Biochemist: What surface of the target does this antibody Fv cover?

Structural biologist: A patch of loops, short strands and a helix on an SMI1/KNR4 family protein from Bacillales, mixing acidic and hydrophobic side chains. All structures and outcomes here are model predictions, untested by experiment.

Biochemist: The target sequence is: MRGKKFPRELKQFYNEIGYGFVCKSIESRFNRIMGPGSVLDFINGEDIYLDDIRLDHYTDENELVFYEVSELSCLVMNLDEEDTDGCCPIYYEGDLIANSLEDFLRKMNRNPNYYLKK

The starting Fv, numbered sequentially along each chain, is: VH: EVQLVESGGGLVQPGGSLRLSCAASGYDFDYYAMNWVRQAPGKGLEWVGMITPYDGITRYNQKFKDRFTISVDKSKNTLYLQMNSLRAEDTAVYYCARFASSKGYNGLGYWGQGTLVTVSS VL: DIQMTQSPSSLSASVGDRVTITCRASKTIKRYLAWYQQKPGKAPKLLIYSASNLQSGVPSRFSGSGSGTDFTLTISSLQPEDFATYYCQQFSIYTSTFGQGTKVEIK

Folding the sequences together gives this model.
């Protein structure tokens, strides 16, 4: 929305792999890579995100929300930092947690909780 | 059936500390935000704060931020409120409460019975 | 922080009356508002969420309206069991605030 574009790596991921839940939790509504329609619905505050309170937190035009973590948080890609390979760094609540989507997925495969703070 | 049971209330001297517990059952504890709400005798409701157990993010009424800490023990499905530097005005019934759904902010649909904290010299 | 001003602070009404309670937010809160009923000695009970959505099990005589800064809870025909204190609550991603409460007394 409003000039946001999918980074090239994310587009390739959608085309070649897909999207959905990363963790195997029964009835989990979190830990999911949002599909392109959901990403756009979040940007526009539409459909399942119409009254989503996280819309008031994730307002930076330079960040793309692509992953739902919890009722209060999402992961974002920093669109200003897209490299020449089409990779954006990924942040969790201001902390850099991965240098690309591929890096994120490899880390999640090793430890699905690696970026969570206790 | 969702159940929330507070405990740990009692009489405490000003300046003292107390930890309240809220035992939760009947749902997947990790996936629902939990809230503390208090009510002084004869007074209205006051939101203390909340936590999302899955990722440990907390939010506080700024009035309490320096003295109160909200935490969880996910292995015990238990919410805590640590209260320090207690004052007479902290005398209240303390409730734990859960949002009605996991897509949050749809109101506090489940409440415990409350536990009384009395701060008296 | 967002302040919630609830009015009136108390009212007296007869069975069958239409009762209206209002909340005003100091800033827009869109539709992030809930209404509660509390009887003496009991925990609050959720009536309305997202400004106008009736919680399951709540009688249809209760309704909510409004968006932005001005919100209303209406009881279309007051019943004896509606004698209680009513609270609004706003939600934001950072904090939450209750109104001061409205005590509804039966004449």
């Amino acid at each position: 929305m409003r000039g946001k574009k999918f980074p090239r790596e994310l587009k390739q991921f959608y085309n070649e792999i897909g999207y959905g839940f990363v963790c195997k939790s029964i009835e989990s509504r979190f830990n999911r890579i949002m599909g392109p329609g959901s990403v756009l619905d979040f940007i526009n505050g539409e459909d399942i995100y119409l009254d989503d309170i996280r819309l008031d937190h994730y307002t930076d035009e330079n960040e793309l929300v692509f992953y739902e973590v919890s009722e209060l948080s999402c992961l974002v890609m920093n669109l200003d930092e897209e490299d020449t390979d089409g990779c954006c760094p990924i942040y969790y609540e201001g902390d850099l947690i991965a240098n690309s989507l591929e890096d994120f997925l490899r880390k999640m495969n090793r430890n699905p909780n690696y970026y969570l703070k206790k | 059936e969702v159940q929330l049971v507070e405990s740990g209330g009692g009489l405490v001297q000003p300046g003292g500390s107390l930890r309240l517990s809220c035992a939760a059952s009947g749902y997947d504890f990790d996936y629902y935000a939990m809230n503390w709400v208090r009510q002084a005798p004869g007074k209205g409701l006051e939101w203390v704060g909340m936590i999302t157990p899955y990722d440990g993010i907390t939010r506080y009424n700024q009035k309490f931020k320096d003295r109160f800490t909200i935490s969880v023990d996910k292995s015990k499905n238990t919410l805590y409120l640590q209260m320090n530097s207690l004052r007479a005005e902290d005398t209240a019934v303390y409730y734990c409460a859960r949002f009605a759904s996991s897509k949050g902010y749809n109101g506090l649909g489940y409440w415990g019975q409350g536990t009384l904290v009395t701060v008296s010299s | 922080d967002i302040q919630m001003t609830q009015s009136p602070s108390s009212l007296s009404a007869s069975v069958g009356d239409r009762v209206t309670i209002t909340c005003r937010a100091s800033k827009t809160i869109k539709r992030y508002l809930a209404w509660y009923q509390q009887k003496p000695g009991k925990a609050p009970k959720l009536l309305i969420y997202s400004a106008s959505n009736l919680q399951s099990g709540v009688p249809s005589r209760f309704s909510g309206s409004g968006s932005g800064t001005d919100f209303t809870l209406t009881i279309s025909s007051l019943q004896p069991e509606d004698f209680a204190t009513y609270y609004c609550q706003q939600f934001s991603i950072y904090t939450s605030t209750f109104g001061q409460g409205t005590k509804v007394e039966i004449k």

What does heavy-chain G104P do?

Structural biologist: It makes no real difference to the prediction. In CDR-H3, glycine only grazes the target's Glu71, while proline rests against Glu71 and Ile53. The extra contact brings no evident benefit, so glycine stays.

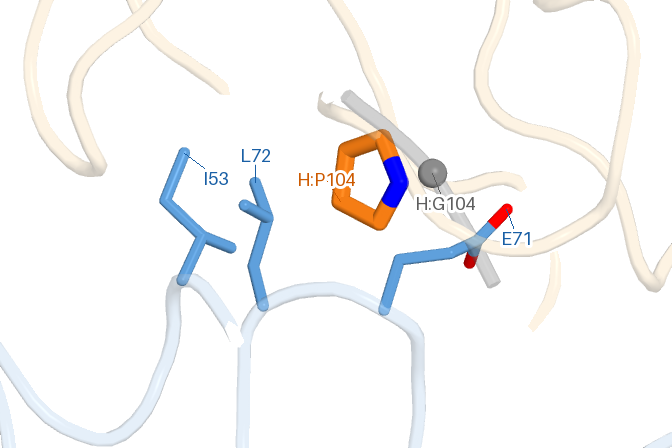
Heavy-chain G104P near target Ile53, Glu71 and Leu72, with the old side chain gray, the new one orange and target residues blue. Only one of the repeated predictions is pictured each time, with dashes for its possible hydrogen bonds; only those that persist from model to model count as bonds in the text.

Biochemist: And light-chain R31I?

Structural biologist: The model rates it level with the running best. This CDR-L1 arginine forms a salt bridge with target Asp51, and isoleucine simply lies against that residue. Arginine stays, though its charge seems dispensable.

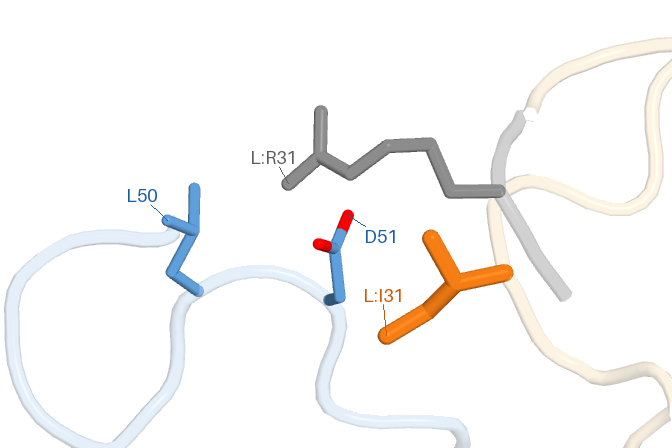
Light-chain R31I beside target Leu50 and Asp51.

Biochemist: What about heavy-chain Y54E?

Structural biologist: That is expected to hurt. The CDR-H2 tyrosine hydrogen-bonds to target Asn31 and packs against Asn31, Val69 and Leu116. With glutamate the model finds no reliable pose, probably because a charged side chain cannot replace the ring on this partly hydrophobic surface.

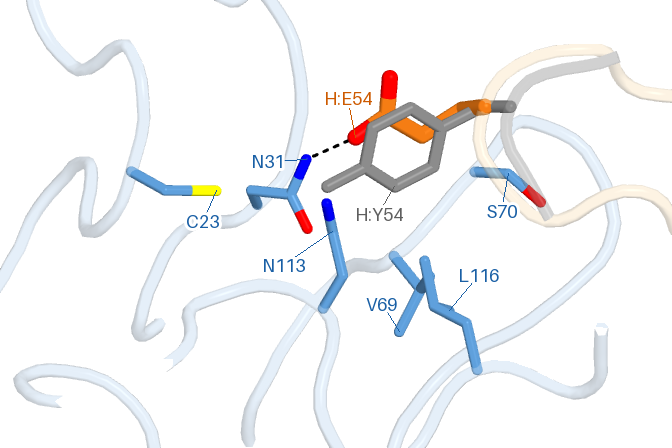
Heavy-chain Y54E among target Asn31, Val69 and Leu116.

Biochemist: Heavy-chain I57R + light-chain Y94I?

Structural biologist: The pair comes out behind in the prediction. Heavy-chain Ile57 lies against target Leu72 and Glu93, and light-chain Tyr94 hydrogen-bonds to target His57. The variant's placement is uncertain. Putting a charge beside leucine or removing the hydroxyl could each be responsible.

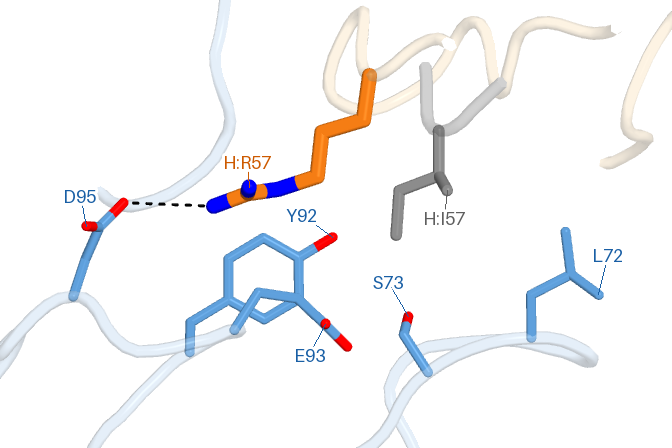
Heavy-chain I57R near target Leu72, Tyr92 and Glu93.

Biochemist: How does heavy-chain Y31H + S102D fare?

Structural biologist: Predicted binding is about unchanged. In CDR-H1, histidine contacts target Ser28 as tyrosine does. In CDR-H3, aspartate, like serine, only skims the target's Arg29, Phe30 and Glu71. Neither substitution is kept.

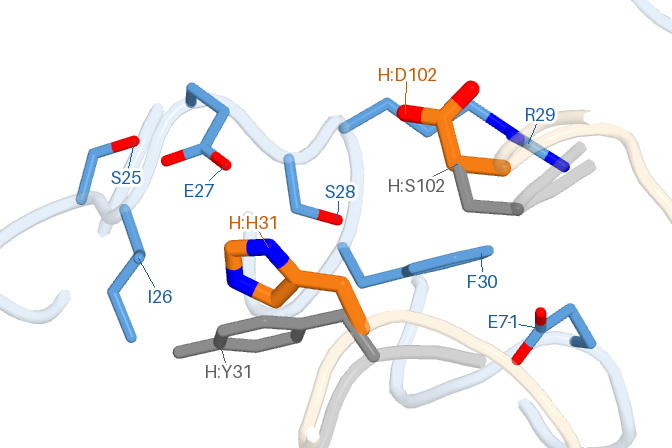
Heavy-chain Y31H + S102D beside target Ser28, Arg29, Phe30 and Glu71.

Biochemist: Heavy-chain R59Q + light-chain I93F?

Structural biologist: This variant is less likely to bind, by the model, and cannot be placed with confidence. Heavy-chain Arg59 hardly reaches target Leu72, whereas Ile93 in CDR-L3 nestles among the target's Ile53, Arg54, Asp56, His57 and Leu72. Phenylalanine may be too bulky there, though its effect is not isolated.

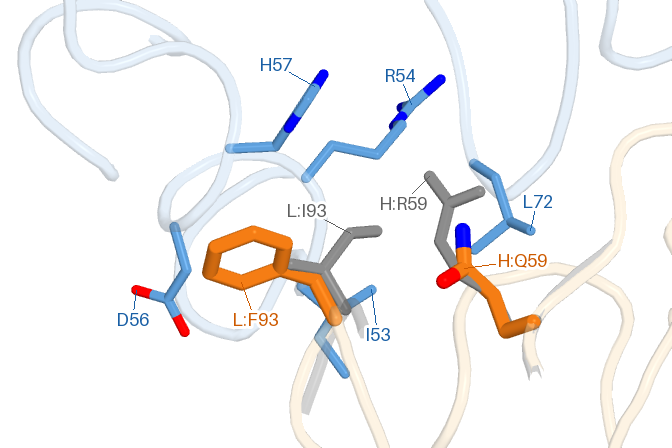
Light-chain I93F + heavy-chain R59Q, laid onto the earlier pose, near target Ile53, His57 and Leu72.

Biochemist: What happens with heavy-chain Y27R?

Structural biologist: It comes out ahead in the prediction and becomes the running best. Neither side chain holds a steady target contact, so the effect looks indirect, perhaps a shift in CDR-H1. Heavy-chain Tyr31 gains packing with target Asn31 and a backbone-to-backbone hydrogen bond with Glu71, while heavy-chain Tyr32 now meets target Phe30.

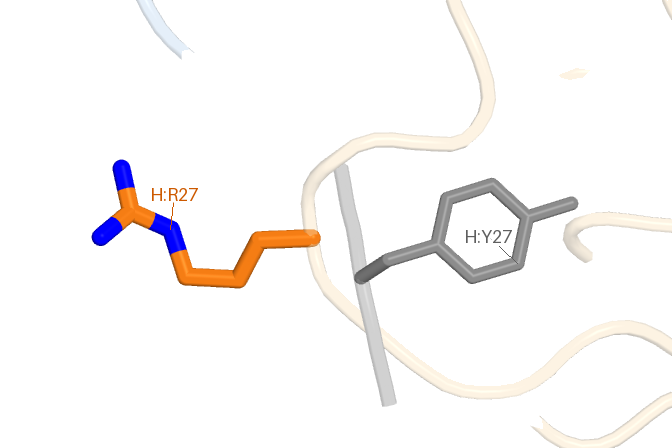
Heavy-chain Y27R, with the old binder laid onto the new pose and no target residue close enough to draw.

Biochemist: And heavy-chain T52V + K103Y?

Structural biologist: They are expected to help, and both are carried forward. In CDR-H2, valine keeps threonine's contact with target Leu72 but drops Ser70. In CDR-H3, lysine only brushes target Arg29 and Ile48, whereas tyrosine packs against both. Better hydrophobic matching at either site may outweigh heavy-chain Asp55 losing its contacts with target Val69 and Ser70.

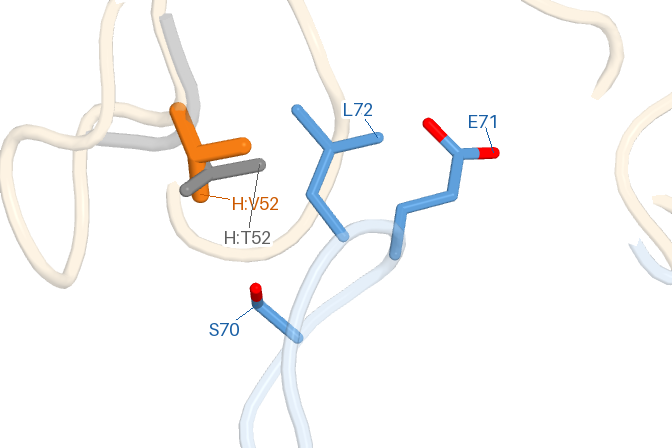
Heavy-chain T52V beside target Ser70, Glu71 and Leu72.

Biochemist: Heavy-chain Y54P?

Structural biologist: It falls far behind in the prediction, with no dependable pose. Proline cannot supply tyrosine's hydrogen bond to target Asn31 or its broad cover of Val69 and Leu116, and it may also distort the loop.

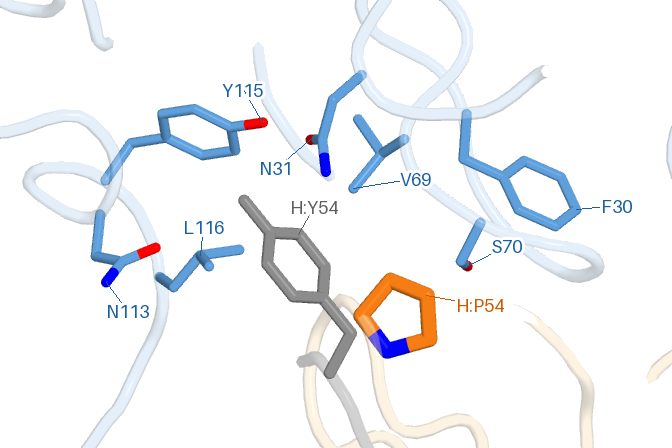
Heavy-chain Y54P among target Asn31, Val69 and Leu116.

Biochemist: What about light-chain S92W?

Structural biologist: By the model, binding is much less likely. This CDR-L3 serine makes only glancing contact with target Ile53, and the tryptophan variant has no settled pose. A slight contact need not mean spare room: the large ring may crowd the interface or neighboring loops.

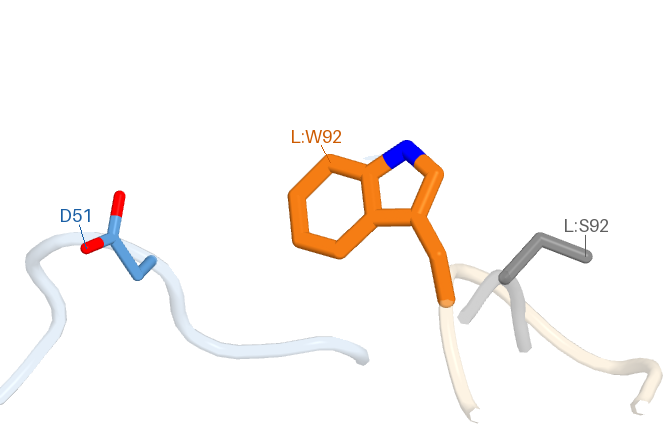
Light-chain S92W near target Asp51.

Biochemist: Heavy-chain M50S + light-chain Y32H?

Structural biologist: This pair comes out ahead in the prediction and joins the running best. Serine gives up methionine's contact with target Leu72. Histidine keeps tyrosine's packing on target Asp51 and Ile53, but loses Asp56 and a hydrogen bond to the Asp52 backbone. Meanwhile, heavy-chain Tyr103 gains packing with target Tyr49 and hydrogen bonds to Glu68 and the Arg29 backbone. Smaller side chains may let CDR-H3 settle better, but neither substitution can be credited alone.

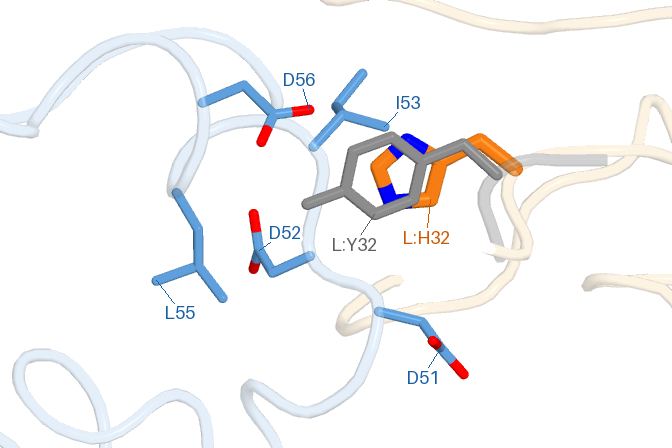
Light-chain Y32H beside target Asp51, Asp52, Ile53 and Asp56.

Biochemist: How about heavy-chain S102A + N106G?

Structural biologist: Together they are expected to hurt. In the running best, Ser102 touches target Phe30 and Asn106 hydrogen-bonds to the target's Asp51 backbone; neither replacement holds a steady contact. Heavy-chain Tyr103 also loses its hold on target Tyr49 and the Arg29 backbone, and heavy-chain Arg27 loses a salt bridge it has by now formed with target Glu27. CDR-H3 may be less well anchored.

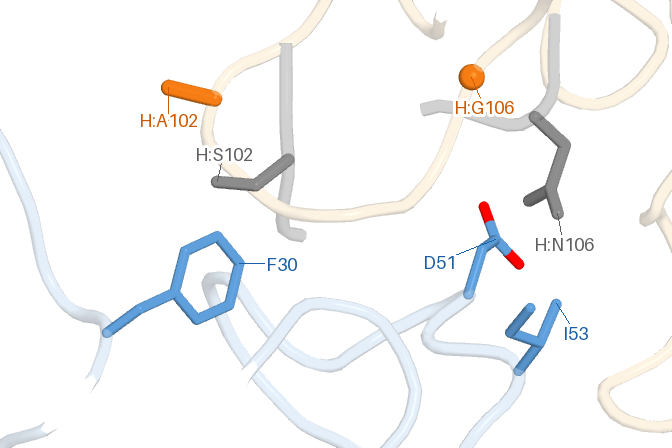
Heavy-chain S102A + N106G near target Phe30, Asp51 and Ile53.

Biochemist: Heavy-chain Y54D + D55Y?

Structural biologist: The swap lands far behind in the prediction, and the model cannot place it reliably. Tyr54 normally engages target Asn31, Val69 and Leu116, while Asp55 hydrogen-bonds to the hydroxyls of target Ser73 and Tyr92. Exchanging them probably mismatches both sites, despite leaving the loop's composition unchanged.

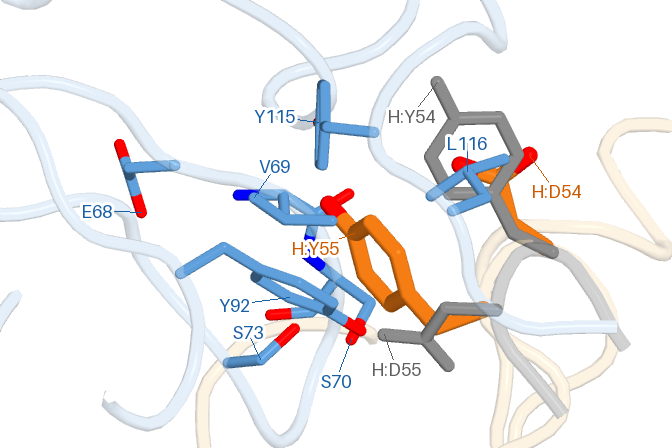
Heavy-chain Y54D + D55Y, laid onto the earlier pose, near target Val69, Ser73, Tyr92 and Leu116.

Biochemist: And heavy-chain M34I + S102G?

Structural biologist: This variant is more likely to bind, by the model, so both substitutions stay. Position 34 has no steady target contact either way. Glycine trades serine's contact with target Phe30 for a backbone hydrogen bond to Arg29, perhaps through greater flexibility. Heavy-chain Tyr54 adds a hydrogen bond to target Asn113, and heavy-chain Asp55 regains one to Ser70 while losing its packing on Tyr92. Either substitution could drive the gain.

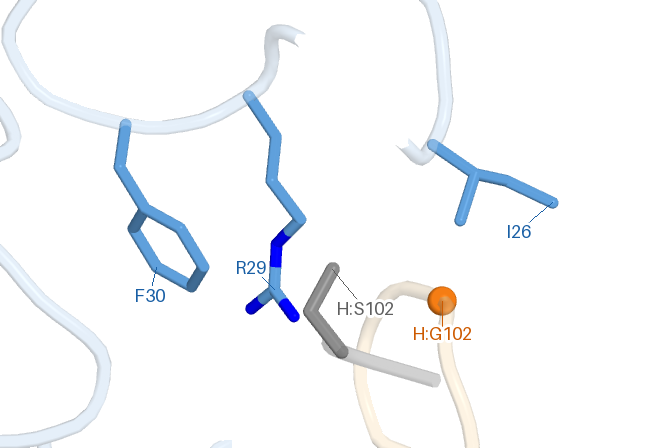
Heavy-chain S102G beside target Ile26, Arg29 and Phe30.

Biochemist: What does heavy-chain D28N + D55N do?

Structural biologist: It is expected to hurt badly, leaving the pose unresolved. Asp28 only skirts target Glu27 and Ser28, but Asp55 hydrogen-bonds to target Ser70, Ser73 and Tyr92. An amide generally accepts such bonds less strongly than a carboxylate, making D55N the likelier cause, though it is not tested alone.

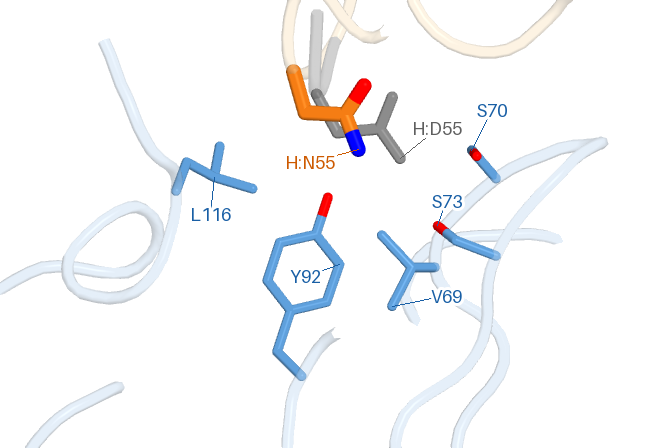
Heavy-chain D55N, laid onto the earlier pose, near target Ser70, Ser73 and Tyr92.

Biochemist: Heavy-chain Y32H?

Structural biologist: The prediction is essentially a tie. Histidine preserves this CDR-H1 tyrosine's packing against target Phe30 and adds a hydrogen bond to Glu71, without evident benefit. Tyrosine stays.

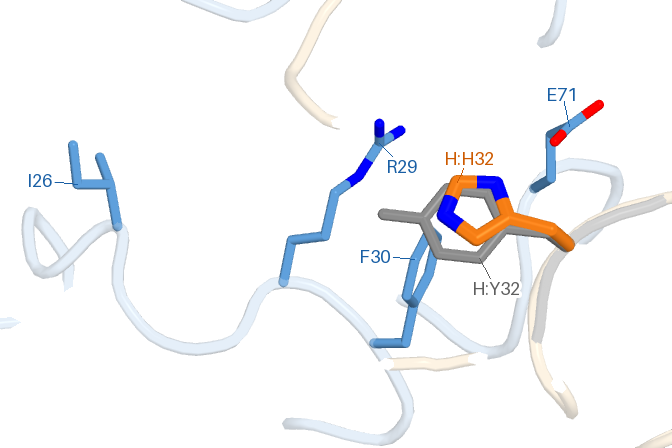
Heavy-chain Y32H beside target Phe30 and Glu71.

Biochemist: Which design is best overall?

Structural biologist: The one carrying heavy-chain Y27R + M34I + M50S + T52V + S102G + K103Y and light-chain Y32H. It comes out far ahead of the start in the prediction, with a confidently modelled interface.

Its sequence is: VH: EVQLVESGGGLVQPGGSLRLSCAASGRDFDYYAINWVRQAPGKGLEWVGSIVPYDGITRYNQKFKDRFTISVDKSKNTLYLQMNSLRAEDTAVYYCARFASGYGYNGLGYWGQGTLVTVSS VL: DIQMTQSPSSLSASVGDRVTITCRASKTIKRHLAWYQQKPGKAPKLLIYSASNLQSGVPSRFSGSGSGTDFTLTISSLQPEDFATYYCQQFSIYTSTFGQGTKVEIK

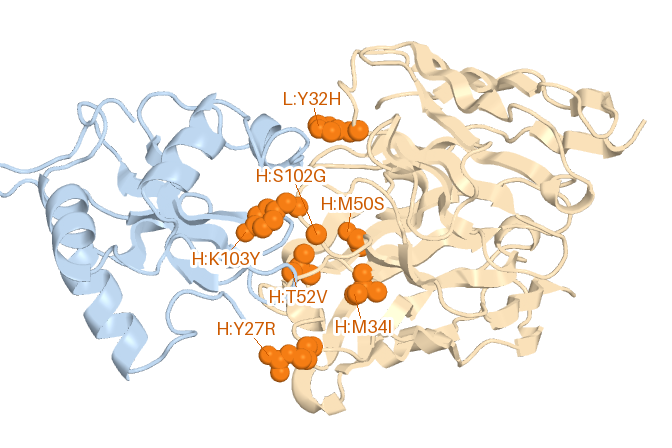
The final complex, with the target pale blue, the binder pale orange and side chains that differ from the start as orange spheres.

Biochemist: So what does this target want from a binder?

Structural biologist: The predictions favor an aromatic, hydrogen-bonding Tyr54 on the heavy chain, covering target Asn31, Val69 and Leu116, beside an Asp55 whose carboxylate gathers the hydroxyls of target Ser70, Ser73 and Tyr92. Heavy-chain Val52 and light-chain Ile93 give target Leu72 aliphatic partners.

In CDR-H3, the favored design has a flexible Gly102, a Tyr103 reaching target Arg29, Ile48, Tyr49 and Glu68, and an Asn106 bonding to the target's Asp51 backbone, though these preferences come from paired substitutions. Heavy-chain Arg27 seems to help indirectly.

The predictions argue against acidic residues or proline at heavy-chain 54 and tryptophan at light-chain 92. More tentatively, they disfavor losing the charge at heavy-chain 55 or enlarging light-chain 93.